# Designing a nanobody against an MqsR family toxin

The target was an MqsR family toxin from a type II toxin-antitoxin system of Coriobacteriales, possibly a single domain of the protein. Its site combined a face of β-strands with neighbouring loops, a helix edge and the N-terminus.

Target sequence: MAGTRNRPTYDLDEVRDLVMADHSRMRSRADRFVRAHYGMMAREVVRSVFAAMRREHFVKSVELEKRPGTWADVYVRMVYDDVEWYVKFFIDGDEPTVEIWSLNWDGTVH

Starting nanobody: QVQLVESGGGLVQAGGSLRLSCAASGYISDDYSVGWFRQAPGKEREGVAAMFWDVDRALYADSVKGRFTISRDKGKNTVYLQMDSLKPEDTATYYCAAGDWFGLGGGLDHWGQGTQVTVSS

Predicted starting complex, target first:
Amino acid sequence: MAGTRNRPTYDLDEVRDLVMADHSRMRSRADRFVRAHYGMMAREVVRSVFAAMRREHFVKSVELEKRPGTWADVYVRMVYDDVEWYVKFFIDGDEPTVEIWSLNWDGTVH
Amino acid sequence: QVQLVESGGGLVQAGGSLRLSCAASGYISDDYSVGWFRQAPGKEREGVAAMFWDVDRALYADSVKGRFTISRDKGKNTVYLQMDSLKPEDTATYYCAAGDWFGLGGGLDHWGQGTQVTVSS
């Protein structure tokens, strides 16, 4: 059974540094969304959305149903390309990598 | 596996109100979002409202802001859409959806079969 926390599990500065260094992977659903709308610019989109991410965008940290024991942080309302974004991610591995579980427009035009 | 069933649709005069319900069978995960979508004949399906299942944070399409309210009752495993000040352009089949996605874009995993809302002038 999944849980929810009202504080981030991961340090946002570390997350942003890892993403900017391309130490990140997208789950196939997130990758498909970005490729469908931005083509070969997927890495730039990922970096840009995470660069816009601030503490006030945080919503919750949630235990993933499909990966029990793994907590993911949820951020919304980052603006890139005149739309607002929804992001869910966790850090995995001993050489840490940001695993991008969700990355899509939330449907709000900015 | 989550199954969703909408109810509460019907015929109503413009300016009236309806409350849609979406009963879920099965567990809705805290990492899920829920939403309402609609499709009118000859038009593409559009997102109406969405919210997180576990946190009271919602989004609305511009066309329904101030008139529609999404809510849920975790104890009853149910999602609601309160529709006030209804207009003929709100006429559509309304679908409930849930999944590991947040937004009006329709990337949700589980969908109901829909309930018809008809607003007469």
């Amino acid at each position: 059974m999944a849980g929810t926390r009202n504080r981030p599990t991961y340090d946002l500065d570390e997350v942003r540094d890892l993403v900017m260094a391309d130490h990140s992977r997208m789950r196939s659903r997130a990758d498909r969304f970005v490729r469908a709308h931005y083509g070969m610019m997927a890495r730039e989109v990922v970096r840009s959305v995470f660069a816009a991410m601030r503490r006030e965008h945080f919503v919750k940290s949630v235990e993933l149903e499909k990966r029990p024991g793994t907590w993911a942080d949820v951020y919304v309302r980052m603006v890139y390309d005149d739309v607002e974004w929804y992001v869910k991610f966790f850090i995995d591995g001993d050489e840490p990598t940001v695993e991008i579980w969700s990355l899509n427009w939330d449907g709000t035009v900015h | 596996q989550v199954q969703l069933v909408e109810s509460g649709g019907g015929l109503v005069q413009a300016g009236g109100s309806l409350r849609l319900s979406c009963a879920a069978s099965g567990y809705i995960s805290d990492d899920y979002s829920v939403g309402w979508f609609r499709q009118a004949p000859g038009k593409e399906r559009e997102g109406v409202a969405a919210m997180f299942w576990d946190v009271d944070r919602a989004l609305y399409a511009d066309s329904v802001k101030g008139r529609f309210t999404i809510s849920r009752d975790k104890g009853k495993n149910t999602v609601y859409l309160q529709m006030d000040s209804l207009k003929p352009e709100d006429t559509a089949t309304y679908y409930c959806a849930a999944g590991d996605w947040f937004g009006l874009g329709g990337g949700l995993d589980h969908w109901g079969q829909g309930t018809q809302v008809t607003v007469s002038s």

Numbering runs sequentially along each chain, without an antibody scheme. All structures and binding effects were computed, not measured. Each design was compared with its parent, the best design so far.

## F52Y/F102L

The binder mutations F52Y in CDR2 and F102L in CDR3 sent computed binding sharply down, leaving no reliable pose. F52 had rested on target V59, K60, V74, V76 and Y86, and F102 on target Y86 and D106. Either the added hydroxyl or the lost ring could have disturbed this packing.

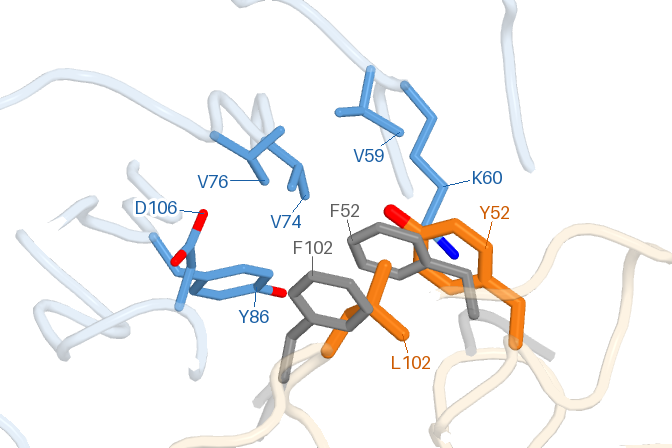
F52Y/F102L near target V59, K60, Y86 and D106, with old side chains gray, new ones orange and target residues blue. Throughout, dashed lines are the polar contacts of just the one model drawn; the text counts only contacts that most of the models share.

## D31V

With D31V in CDR1, the binder was predicted to bind far worse. The aspartate had touched target V62 and L64 and hydrogen-bonded to the backbone of target E65. Valine's side chain cannot make that bond, which may explain why no dependable pose emerged.

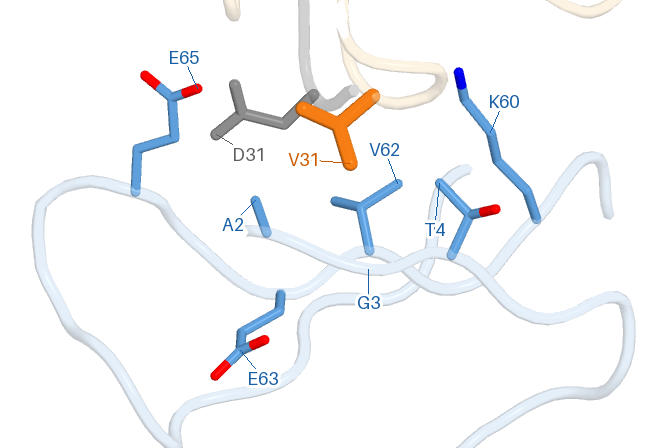
D31V near target V62, E63 and E65.

## D54F

D54F in CDR2 left computed binding about the same, and the parent stayed. The aspartate had made a hydrogen bond to target T4 and a salt bridge to target K60. Phenylalanine instead lay against target V59, K60, V62 and V74, apparently trading polar contacts for nonpolar packing of similar worth.

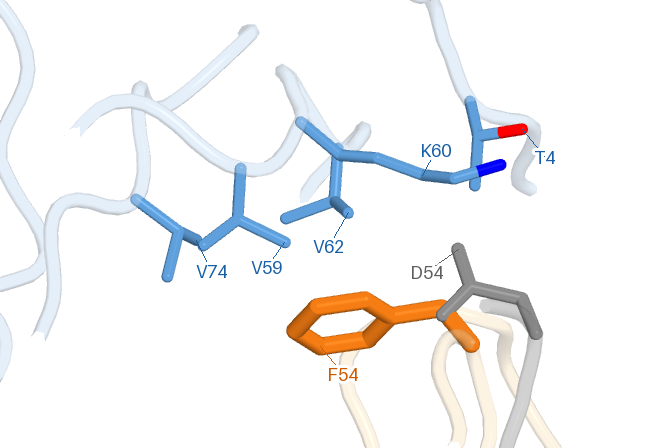
D54F near target T4, V59, K60, V62 and V74.

## D100A

The CDR3 mutant D100A was expected to be a much weaker binder and could not be placed with confidence. Binder D100 had formed a salt bridge with target R27 and a hydrogen bond with target W101. Alanine's methyl group can supply neither, a likely reason for the drop.

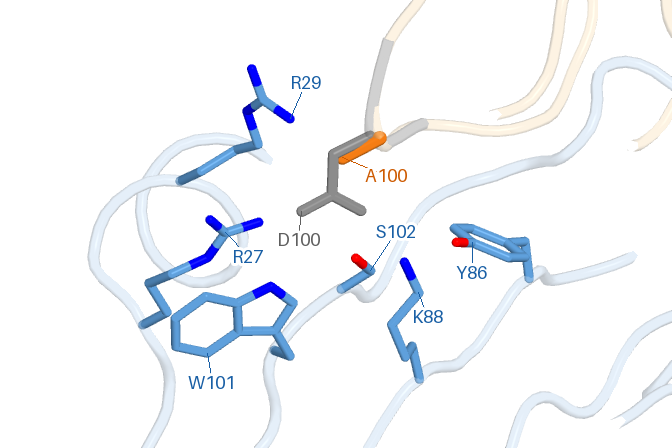
D100A laid onto the parent's pose, near target R27, R29 and W101.

## D100T/G103Y

Computed binding fell steeply for D100T/G103Y in CDR3, and the pose was uncertain. Threonine is polar but lacks the charge that had paired with target R27. Tyrosine also added bulk where binder G103 had only grazed target D106, so either mutation could have been responsible.

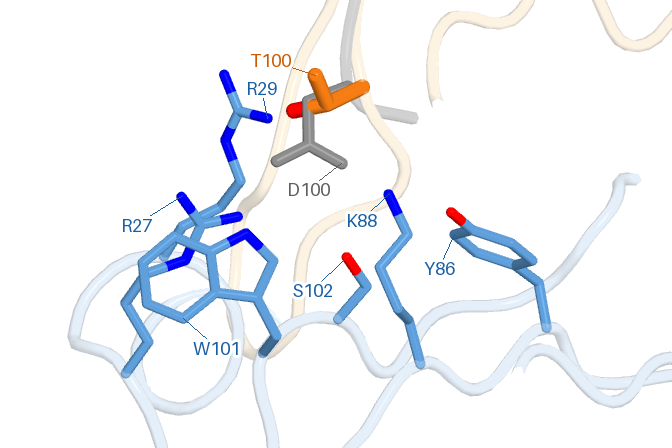
D100T laid onto the parent's pose, near target R27, R29 and W101.

## V55G/W101F

Pairing V55G in CDR2 with W101F in CDR3 gave a design predicted to bind far worse, with no trustworthy pose. Binder V55 had leaned on target K60, and binder W101 on target R29, F33 and N104. Both side chains shrank, and glycine may have loosened CDR2, but the effects could not be separated.

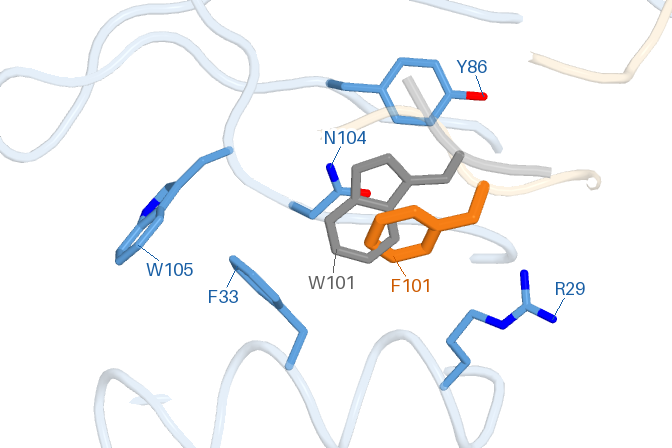
W101F near target R29, F33 and N104.

## W101P/G103L

W101P/G103L in CDR3 was expected to make a far weaker binder, and its placement was unreliable. Proline removed the ring that had met target R29, F33 and N104, while leucine replaced a glycine beside target D106. Both restrict the backbone and might have distorted the loop.

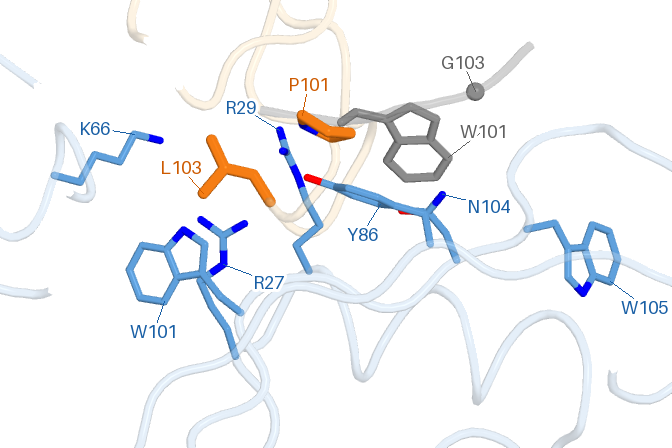
W101P/G103L laid onto the parent's pose, near target R29, Y86 and N104.

## W101T

With W101T in CDR3, computed binding went up, and this design became the parent. Threonine gave up the tryptophan's packing on target R29, F33 and N104 and hydrogen-bonded to target N104. A small polar group seemed to suit this spot better than a large ring, even though binder Y27 lost its hydrogen bond to the backbone of target A2.

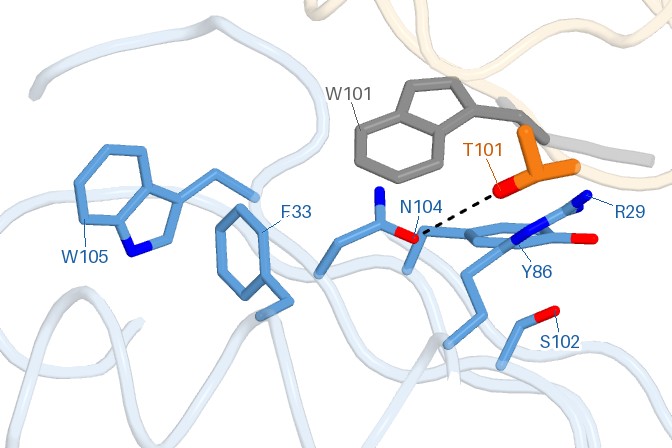
W101T near target R29, F33 and N104.

## T101P

The binder carrying T101P was predicted to bind much worse and had no credible pose. Proline lacks the hydroxyl available for bonding to target N104. Since tryptophan had been tolerated without that bond, proline's rigid backbone was probably part of the problem.

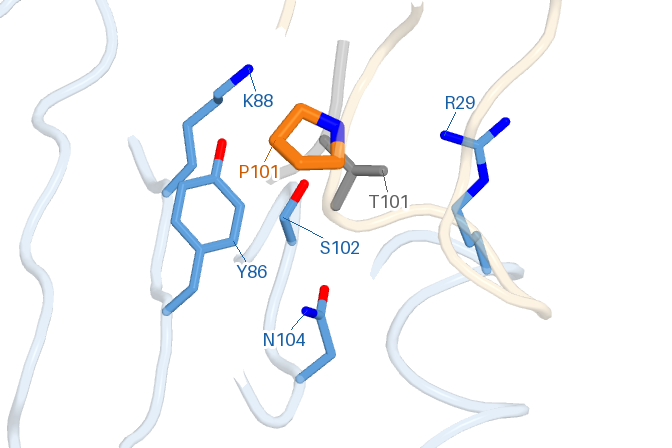
T101P laid onto the parent's pose, near target R29, Y86 and N104.

## D31L/F52K

D31L in CDR1 with F52K in CDR2 brought a large fall in computed binding and left the pose in doubt. Leucine could keep neither the hydrogen bond to target E65 nor the salt bridge that D31 made to target K88 in this parent. Lysine put a charge where F52 had covered target V59, V74 and V76. Either mismatch might have sufficed.

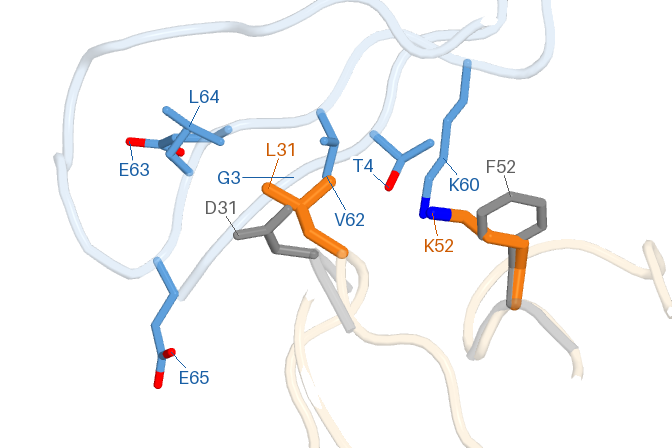
D31L/F52K laid onto the parent's pose, near target K60, V62, L64 and E65.

## F52Q

On its own, F52Q in CDR2 was expected to give a much weaker binder. Glutamine touched target Y86 but lost the ring's packing on target V59, K60, V74 and V76, suggesting that this patch needs a broad nonpolar partner. Elsewhere, binder R57 gained a salt bridge to target D106, while binder D31 lost its bridge to target K88.

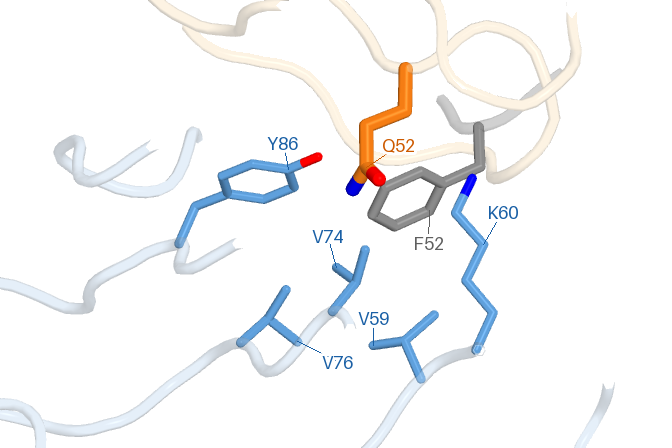
F52Q near target V59, K60, V74, V76 and Y86.

## D54W/L104F

The combination of D54W in CDR2 and L104F in CDR3 was predicted to bind far worse, with no convincing pose. D54 had engaged target T4 and K60, while L104 had packed on target G107 and made a backbone hydrogen bond with target D106. Phenylalanine had been tolerated at binder position 54, so crowding by either new ring seemed likelier than lost charge alone.

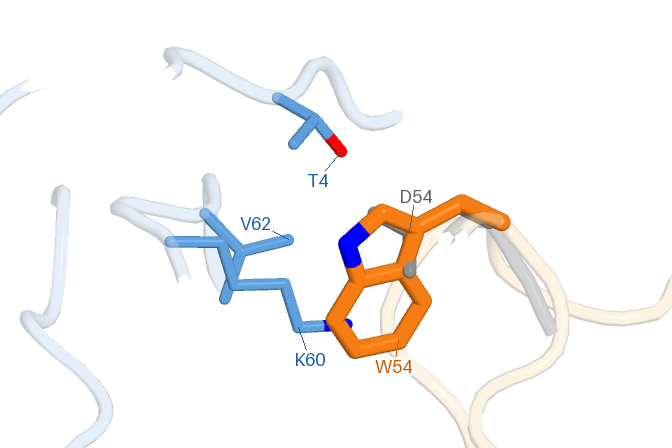
D54W laid onto the parent's pose, near target T4, K60 and V62.

## D100G/G107N

Computed binding dropped heavily with D100G/G107N in CDR3, and no pose was secure. In this parent, binder D100 had bridged target R27, R29 and K66, whereas binder G107 merely brushed target R29. Losing the carboxylate was the likelier cause, given D100A, though asparagine may have contributed.

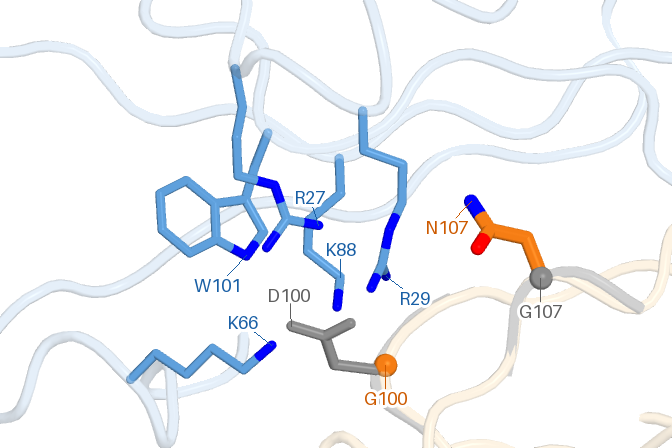
D100G/G107N laid onto the parent's pose, near target R27, R29 and K66.

## R57K/G107V

R57K in CDR2 together with G107V in CDR3 was expected to be a stronger binder and became the parent. Lysine packed on target V59 where arginine had touched target V76, and both sat near the like charge of target R77. Valine made fuller contact with target R29 than glycine had. Neither mutation could be credited alone.

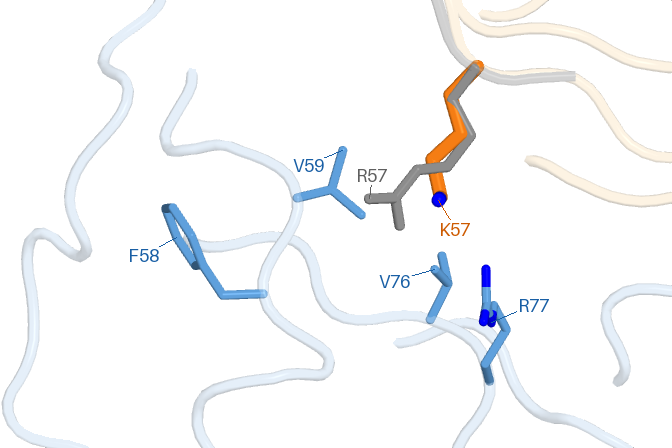
R57K near target V59, V76 and R77.

## D30N/V107G

Computed binding rose with D30N in CDR1 and the reversion V107G in CDR3, and both were carried forward. Asparagine kept the backbone hydrogen bond to target K60, packed on target A2 and bonded to its backbone, plausibly because an amide can donate hydrogen bonds where a carboxylate cannot. Glycine gave up valine's packing on target R29, and binder D31 lost its salt bridge to target K88. The gain belonged to the pair, but showed that the valine was dispensable here.

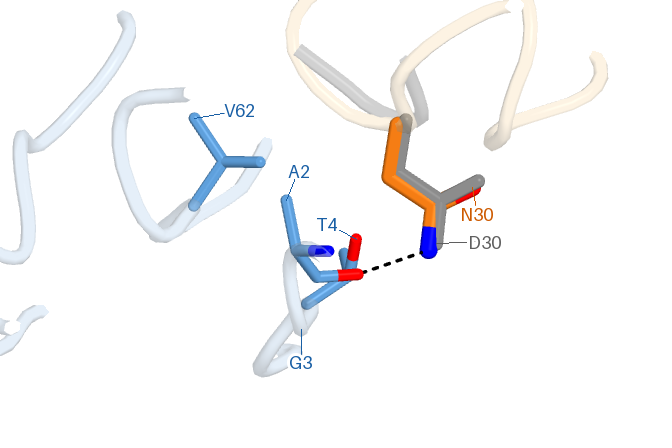
D30N near target A2, G3 and T4.

## S29I

S29I in CDR1 was predicted to bind far worse, so the parent stood. Both serine and isoleucine packed on target E65. However, nearby binder D31 lost its packing and hydrogen bond with target E65 while regaining the salt bridge to target K88. The bulkier side chain may have shifted CDR1.

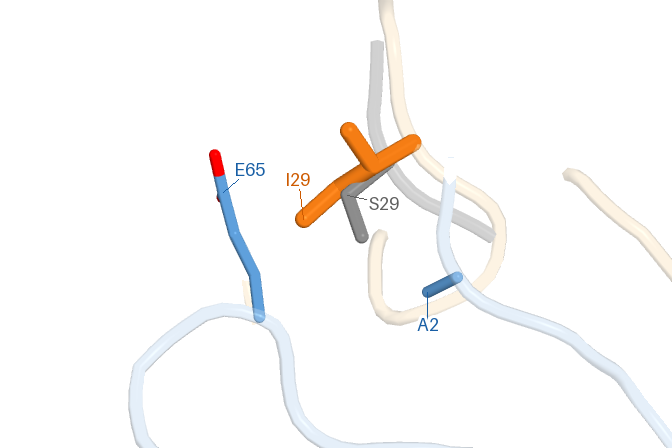
S29I near target A2 and E65.

## The final design

The best design carried D30N/R57K/W101T. It was predicted to bind far better than the starting nanobody, with a confidently modelled interface.

Final sequence: QVQLVESGGGLVQAGGSLRLSCAASGYISNDYSVGWFRQAPGKEREGVAAMFWDVDKALYADSVKGRFTISRDKGKNTVYLQMDSLKPEDTATYYCAAGDTFGLGGGLDHWGQGTQVTVSS

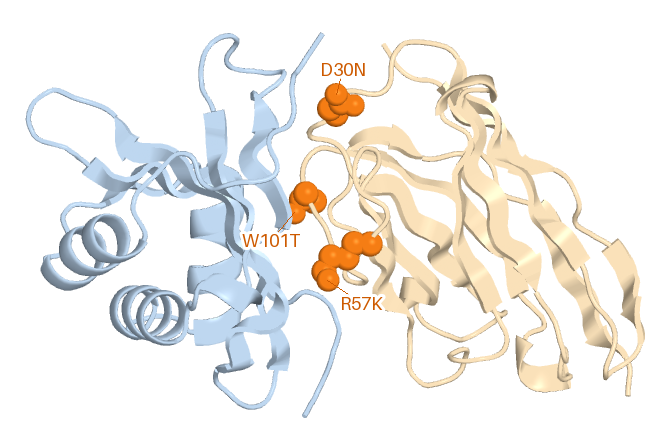
The final complex, with the target pale blue, the binder pale orange and side chains that differ from the start as orange spheres.

## What this target wants

The predictions favored three anchors on the binder: F52 on the largely nonpolar patch around target V59, V74, V76 and Y86; acidic D100 facing target R27 and R29; and D31 bonded to the backbone of target E65. Around these, they favored small, polar T101 beside target N104 and compact S29 beside target E65. Binder N30 and K57 each arrived with another mutation, so their support was less direct. Binder position 54 accepted aspartate or phenylalanine.

On the binder, the predictions argued against glutamine at 52, uncharged residues at 100, hydrophobic ones at 29 or 31, and proline at 101. Changes to F102, G103, L104 and V55 fared poorly only in pairs, so their individual needs remained open.